Target, the gene 19 protein of a Mycobacterium phage: MAYATADDVVTLWAKEPEPEVMALIERRLEQVERMIRRRIPDLDARVSSDIFRADLIDIEADAVLRLVRNPEGYLSETDGAYTYQLQADLSQGKLVILDEEWTTLGVNRLSRMSTLVPNIVMPT

Starting binder, a nanobody (VHH): QVQLVESGGGLVQAGGSLRLSCAASGFPFEYYAMGWYRQAPGKQRELVAAIRRDGRANYADFVKGRFTISRGNAKNTVYLQMNSLSVEDTAVYYCATGLHYRYGRHATKYWGQGTQVTVSS

This is the structural model for those sequences.
Amino acid sequence: MAYATADDVVTLWAKEPEPEVMALIERRLEQVERMIRRRIPDLDARVSSDIFRADLIDIEADAVLRLVRNPEGYLSETDGAYTYQLQADLSQGKLVILDEEWTTLGVNRLSRMSTLVPNIVMPT
Amino acid sequence: QVQLVESGGGLVQAGGSLRLSCAASGFPFEYYAMGWYRQAPGKQRELVAAIRRDGRANYADFVKGRFTISRGNAKNTVYLQMNSLSVEDTAVYYCATGLHYRYGRHATKYWGQGTQVTVSS
Repeated sequence: MAYATADDVVTLWAKEPEPEVMALIERRLEQVERMIRRRIPDLDARVSSDIFRADLIDIEADAVLRLVRNPEGYLSETDGAYTYQLQADLSQGKLVILDEEWTTLGVNRLSRMSTLVPNIVMPT
Repeated sequence: QVQLVESGGGLVQAGGSLRLSCAASGFPFEYYAMGWYRQAPGKQRELVAAIRRDGRANYADFVKGRFTISRGNAKNTVYLQMNSLSVEDTAVYYCATGLHYRYGRHATKYWGQGTQVTVSS
């Protein structure tokens, strides 16, 4: 289970998506934290710092939110098309942790071939 | 001892305005997102607005431009300006931490006691 939760993501996003979308968010958050743990093996020790933990939760949540291509869409109770689009985005998108996010977590970026972040997607 | 104390609720006529405040203490406020939620009797609590530590805000769809969330990090306070109020906005309004404050792997969300907003027709 990741430090960021699906509730953290939807709170930052200010949306209340369907349970299927919430489950996908949880799955992608677990994937993000695995990417972080590969570069920060002492992660659990570092989260004793309130500032570090806040940064970590923001970074994990933002990484998953970047998968959503139209985050400003309306989640009306009857908009099945937008819910379907969200499921596709969250299932198919490529997770990226940005260079500045790694720096915030205290990880220096080595040469381009030594990272667990295969692609860098610029924020929209 | 995280504390969130809401104020500014009250009775207002439809079309009127109210400004809610939430004083926060006991955690490093400037590093956390904050949110406003509401709960009408017999209904589930629902998110109204959230504000990130850098001031970016997001709103539930029903807000439709009527409410504005803001924060004063120097005062450890988050605000909700509510305009064009209607009877459907009648609820208890709660301030909450938008990101969970976690010790280890425990997720903890902190809530205030709420402030009543009543909109009369």

The site combined target helices carrying D7, D8, L12, W13, D55, D58 and D62 with loops around M1, K15 and Y74. Numbering is sequential along each chain rather than by an antibody scheme. Every structure and every gain, loss or tie was computed, not measured.

R to V at position 52 and Y to I at 59, both in CDR2: predicted binding deteriorated sharply versus the start. Binder R52 had rested against target L12 and formed a salt bridge with target D62, which valine cannot do, while binder Y59 had only grazed target A14. The mutant could not be placed reliably, and the start remained the working design.

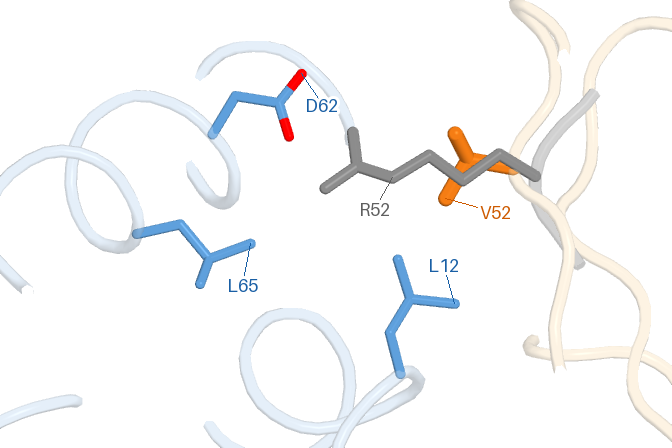
R to V at position 52, with the old side chain gray, the new one orange and target L12, D62 and L65 blue. Here and below, any dashes link polar atoms that lie close in one sampled model; the text counts only contacts that most of the models share.

When G to N at position 98 and Y to K at 101 were introduced into CDR3, predicted binding improved greatly. The glycine had made no lasting contact, whereas the asparagine hydrogen-bonded to target D8. Position 101 only brushed target R53 either way. An amide suits an acidic partner and plausibly helped, though the changes were not separated. Both entered the working design.

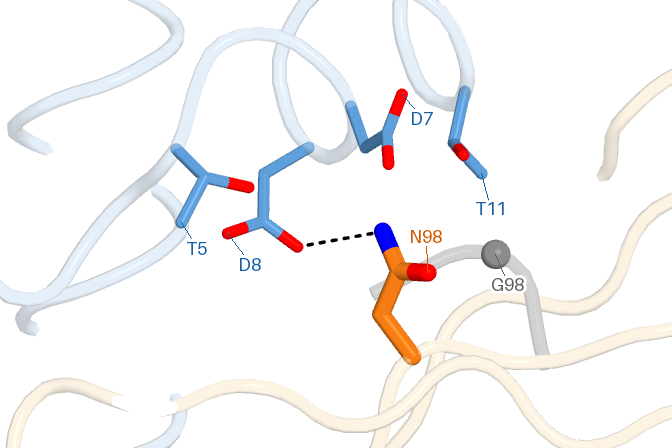
G to N at position 98 near target T5, D7, D8 and T11, with the old binder laid onto the new pose.

With Y to L at position 31, R to P at 102 and G to K at 104 in place, the target was predicted to be engaged slightly better. In CDR1, the leucine kept the tyrosine's contacts with target D50 and I51 but lost A54. In CDR3, the proline gave up a hydrogen bond to the target S48 backbone and settled against target R53, perhaps relieving repulsion between the two arginines. Position 104 stayed peripheral. All three changes were kept.

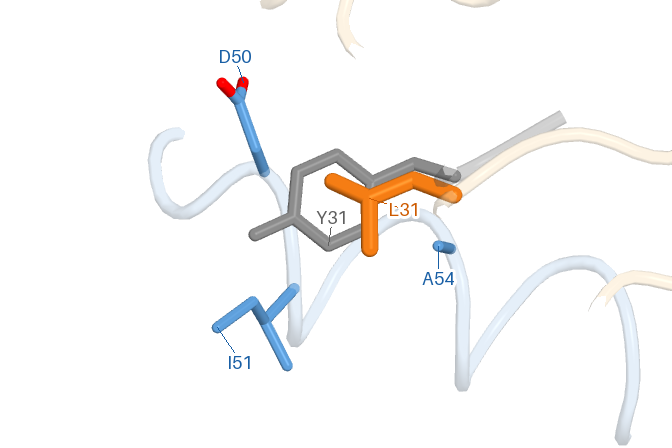
Y to L at position 31, with target D50, I51 and A54.

When the binder carried P to T at position 28 and A to P at 33, both in CDR1, its predicted affinity fell. Position 28 lost a faint contact with target D50, while the new proline pressed more closely on target L12. These contacts did not explain the decline, and the mutant was dropped.

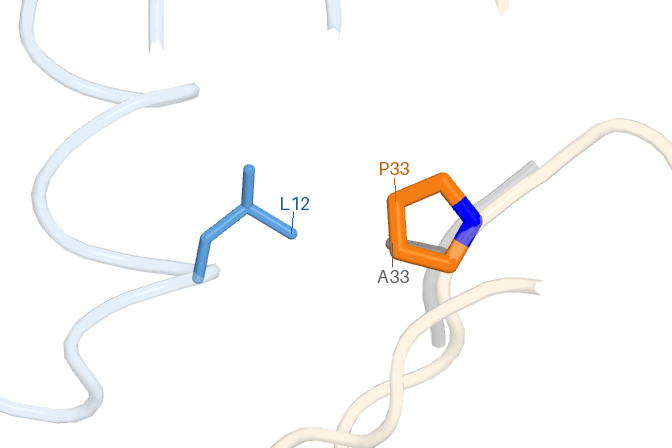
A to P at position 33, beside target L12.

P to D at position 102 and R to L at 105: modelled binding deteriorated versus the working design. Binder R105 had formed salt bridges with target E33 and D44, lain against target Y3 and hydrogen-bonded to the target M1 backbone. Those contacts vanished, as did the proline's with target R53, suggesting a looser hold by CDR3. Neither change was kept.

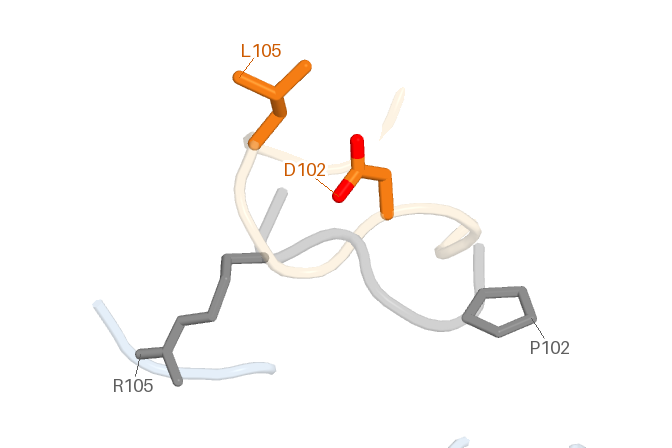
R to L at position 105 and P to D at 102, with the old binder laid onto the new pose.

When P to E at position 102, R to I at 105 and K to R at 109 were introduced, predicted binding weakened. Position 109 kept its salt bridge with target D7, and the isoleucine still met target Y3 but could not replace arginine's polar contacts. The glutamate lay against target S48, near the like charge of target D50. Lost attraction and added repulsion may both have mattered, and the working design stood.

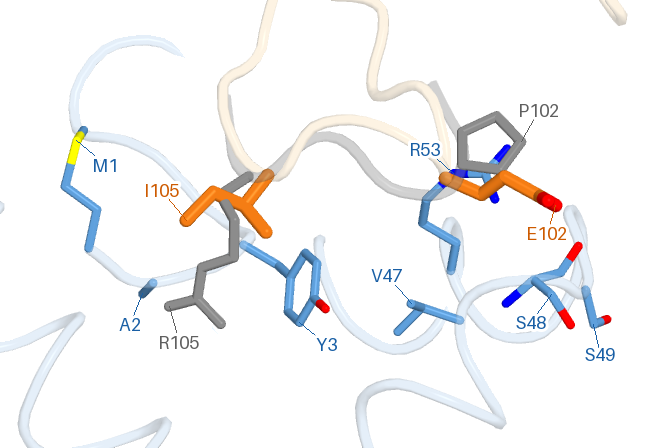
R to I at position 105 and P to E at 102, with target residues including M1, Y3, S48 and R53.

With P to T at position 28 and K to R at 104 in place, the target was engaged about as well in the prediction. Old and new side chains alike only skimmed target D50 and Y3, respectively, and neither change was adopted. The apparent tolerance of threonine hinted that proline at 33 had caused the earlier CDR1 mutant's decline.

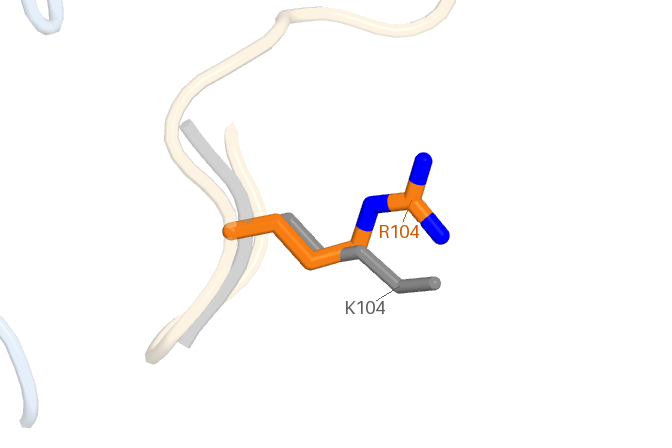
K to R at binder position 104.

When the binder carried L to I at position 99 and H to G at 106, both in CDR3, its predicted affinity rose slightly. Neither old residue had held a steady contact, nor did the isoleucine, and the glycine only grazed target A2, Y3 and T5. The contacts left the gain unexplained. This mutant became the working design.

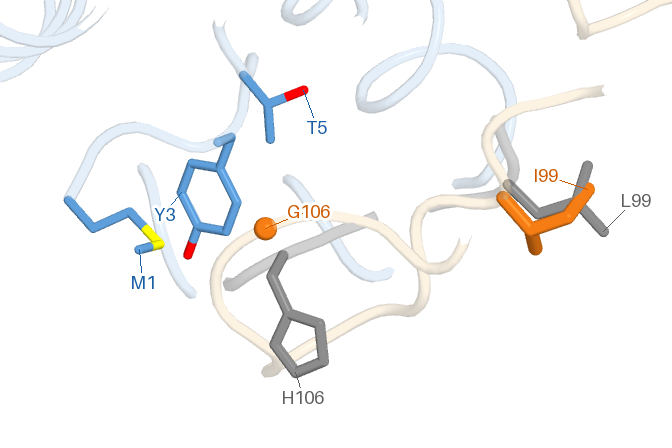
H to G at position 106 and L to I at 99, with target M1, Y3 and T5.

R to K at position 52 and Y to L at 59: computed binding deteriorated. Lysine preserved both the contact with target L12 and the salt bridge with target D62, and position 59 stayed marginal, but binder N58 and D61 came away from target W13 and Y74. Arginine's reach and shape may therefore have mattered beyond its charge. The mutant was set aside.

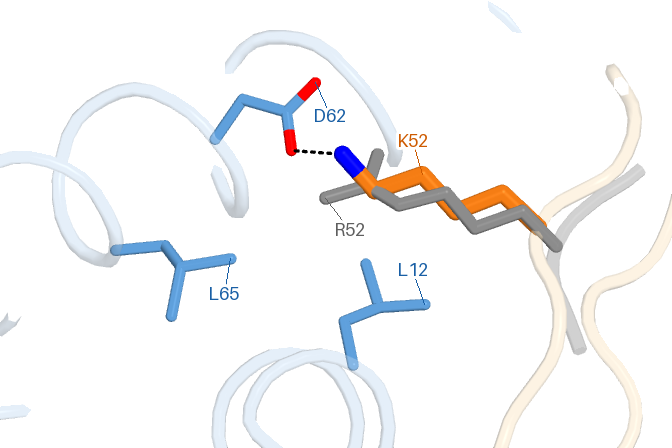
R to K at position 52, with target L12, D62 and L65.

When R to L at position 52 and N to G at 58 were introduced into CDR2, predicted binding weakened greatly. Leucine still met target L12 but could not pair with target D62. Glycine lost the asparagine's hydrogen bond to the target L12 backbone and its contact with target W13. Binder R56 took over the salt bridge, apparently without making up the loss, and both changes were discarded.

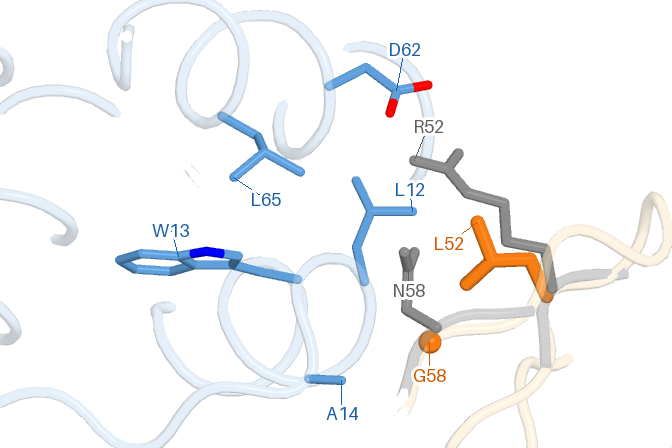
R to L at position 52 and N to G at 58, with target L12, W13, A14, D62 and L65.

With R to Y at position 52 and Y to W at 59 in place, the target was predicted to be engaged less well. The new tyrosine lay against target L12 and hydrogen-bonded to target D62 and R69, while the tryptophan only brushed target A14 and K15. A neutral hydroxyl seemed an incomplete substitute for arginine's charged group. The working design was unchanged.

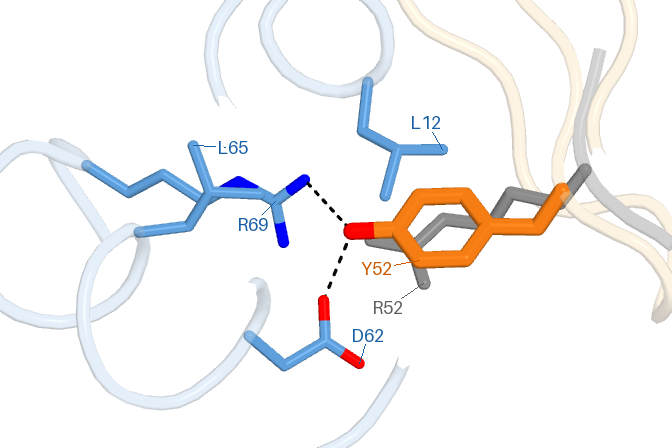
R to Y at position 52, with target L12, D62, L65 and R69.

When the binder carried P to H at position 28, N to F at 58 and R to L at 105, its predicted affinity fell steeply. Phenylalanine cannot supply the asparagine's hydrogen bond to the target L12 backbone, and the arginine had rested on target M1. No dependable model of the complex emerged, so the cause stayed uncertain. The mutant was dropped.

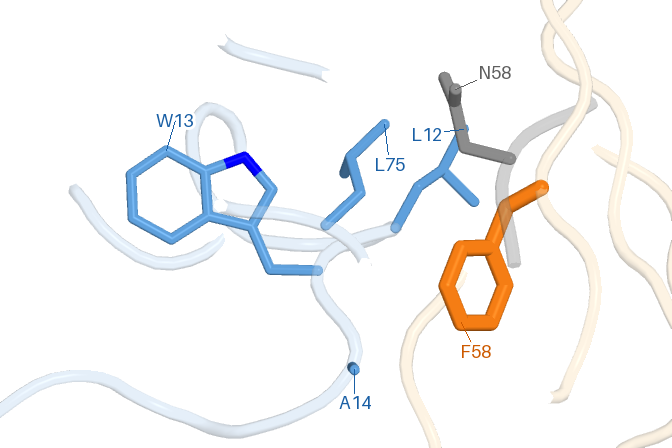
N to F at position 58, with target L12, W13, A14 and L75.

R to D at position 53 and Y to A at 59: predicted binding held roughly steady. Binder R53, in CDR2, had contacted target A54 and formed salt bridges with target D55 and D58, whereas the aspartate put a like charge beside the latter. Position 59 remained marginal. The contacts did not explain why reversing the charge was tolerated. Neither change was carried forward.

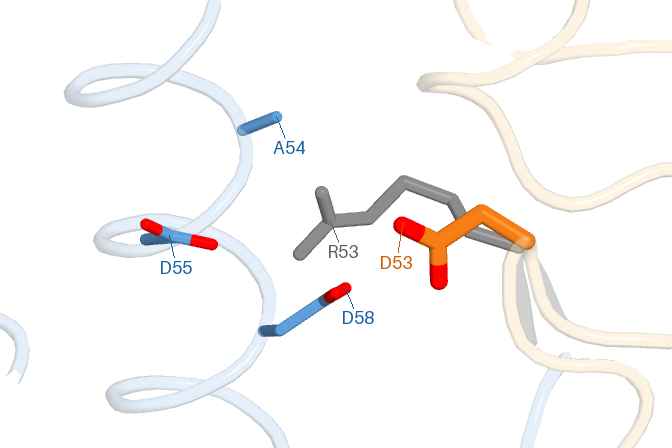
R to D at position 53, with target A54, D55 and D58.

When N to G at position 58, N to G at 98 and K to E at 101 were introduced, modelled binding weakened. The glycines gave up hydrogen bonds to the target L12 backbone and to target D7 and D8, while position 101 still only skimmed target R53. This fitted a role for the asparagines without isolating either. The working design stood.

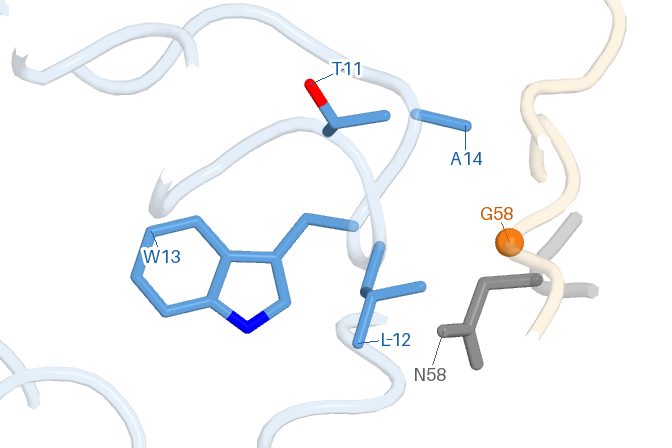
N to G at position 58, with target T11, L12, W13 and A14.

With R to W at position 53, Y to V at 59 and K to D at 101 in place, the target was predicted to be engaged far less well. Tryptophan traded the salt bridges for a hydrogen bond to target D58, valine stayed marginal, and position 101 lost its faint contact. Since losing those bridges had been tolerated before, tryptophan's bulk or the accompanying changes may have been responsible. None was kept.

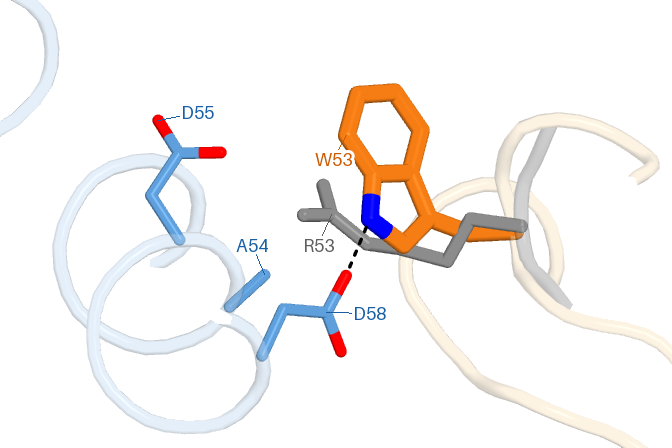
R to W at position 53, with target A54, D55 and D58.

The best design, predicted to bind far better than the start and with a confidently modelled interface, had gained L31, N98, I99, K101, P102, K104 and G106.

Its sequence: QVQLVESGGGLVQAGGSLRLSCAASGFPFELYAMGWYRQAPGKQRELVAAIRRDGRANYADFVKGRFTISRGNAKNTVYLQMNSLSVEDTAVYYCATNIHKPYKRGATKYWGQGTQVTVSS

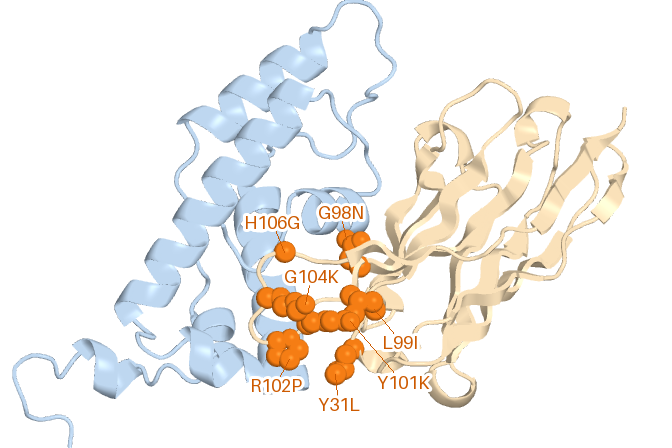
The final complex, with the target pale blue, the binder pale orange and side chains that differ from the start as orange spheres.

The predictions favored a binder offering hydrogen-bond donors and well-placed positive charge to this acidic site. In CDR2, that meant arginine at 52 for target L12 and D62, and asparagine at 58 for the target L12 backbone and W13. In CDR3, it meant asparagine at 98 for target D7 and D8, which arrived with lysine at 101, and an uncharged proline at 102 against target R53. Binder H100, R105 and K109 added contacts with target D8, M1 and D7, respectively, while framework L47 and D61 held the target loop from A14 to E16.

Every mutant that replaced binder R52, N58 or R105, or put an acid at 101 or 102, was predicted to bind worse, so these are changes to avoid, though each came with others. Binder position 53 appeared to tolerate aspartate despite losing its salt bridges, so a modelled contact alone did not show that a residue was needed.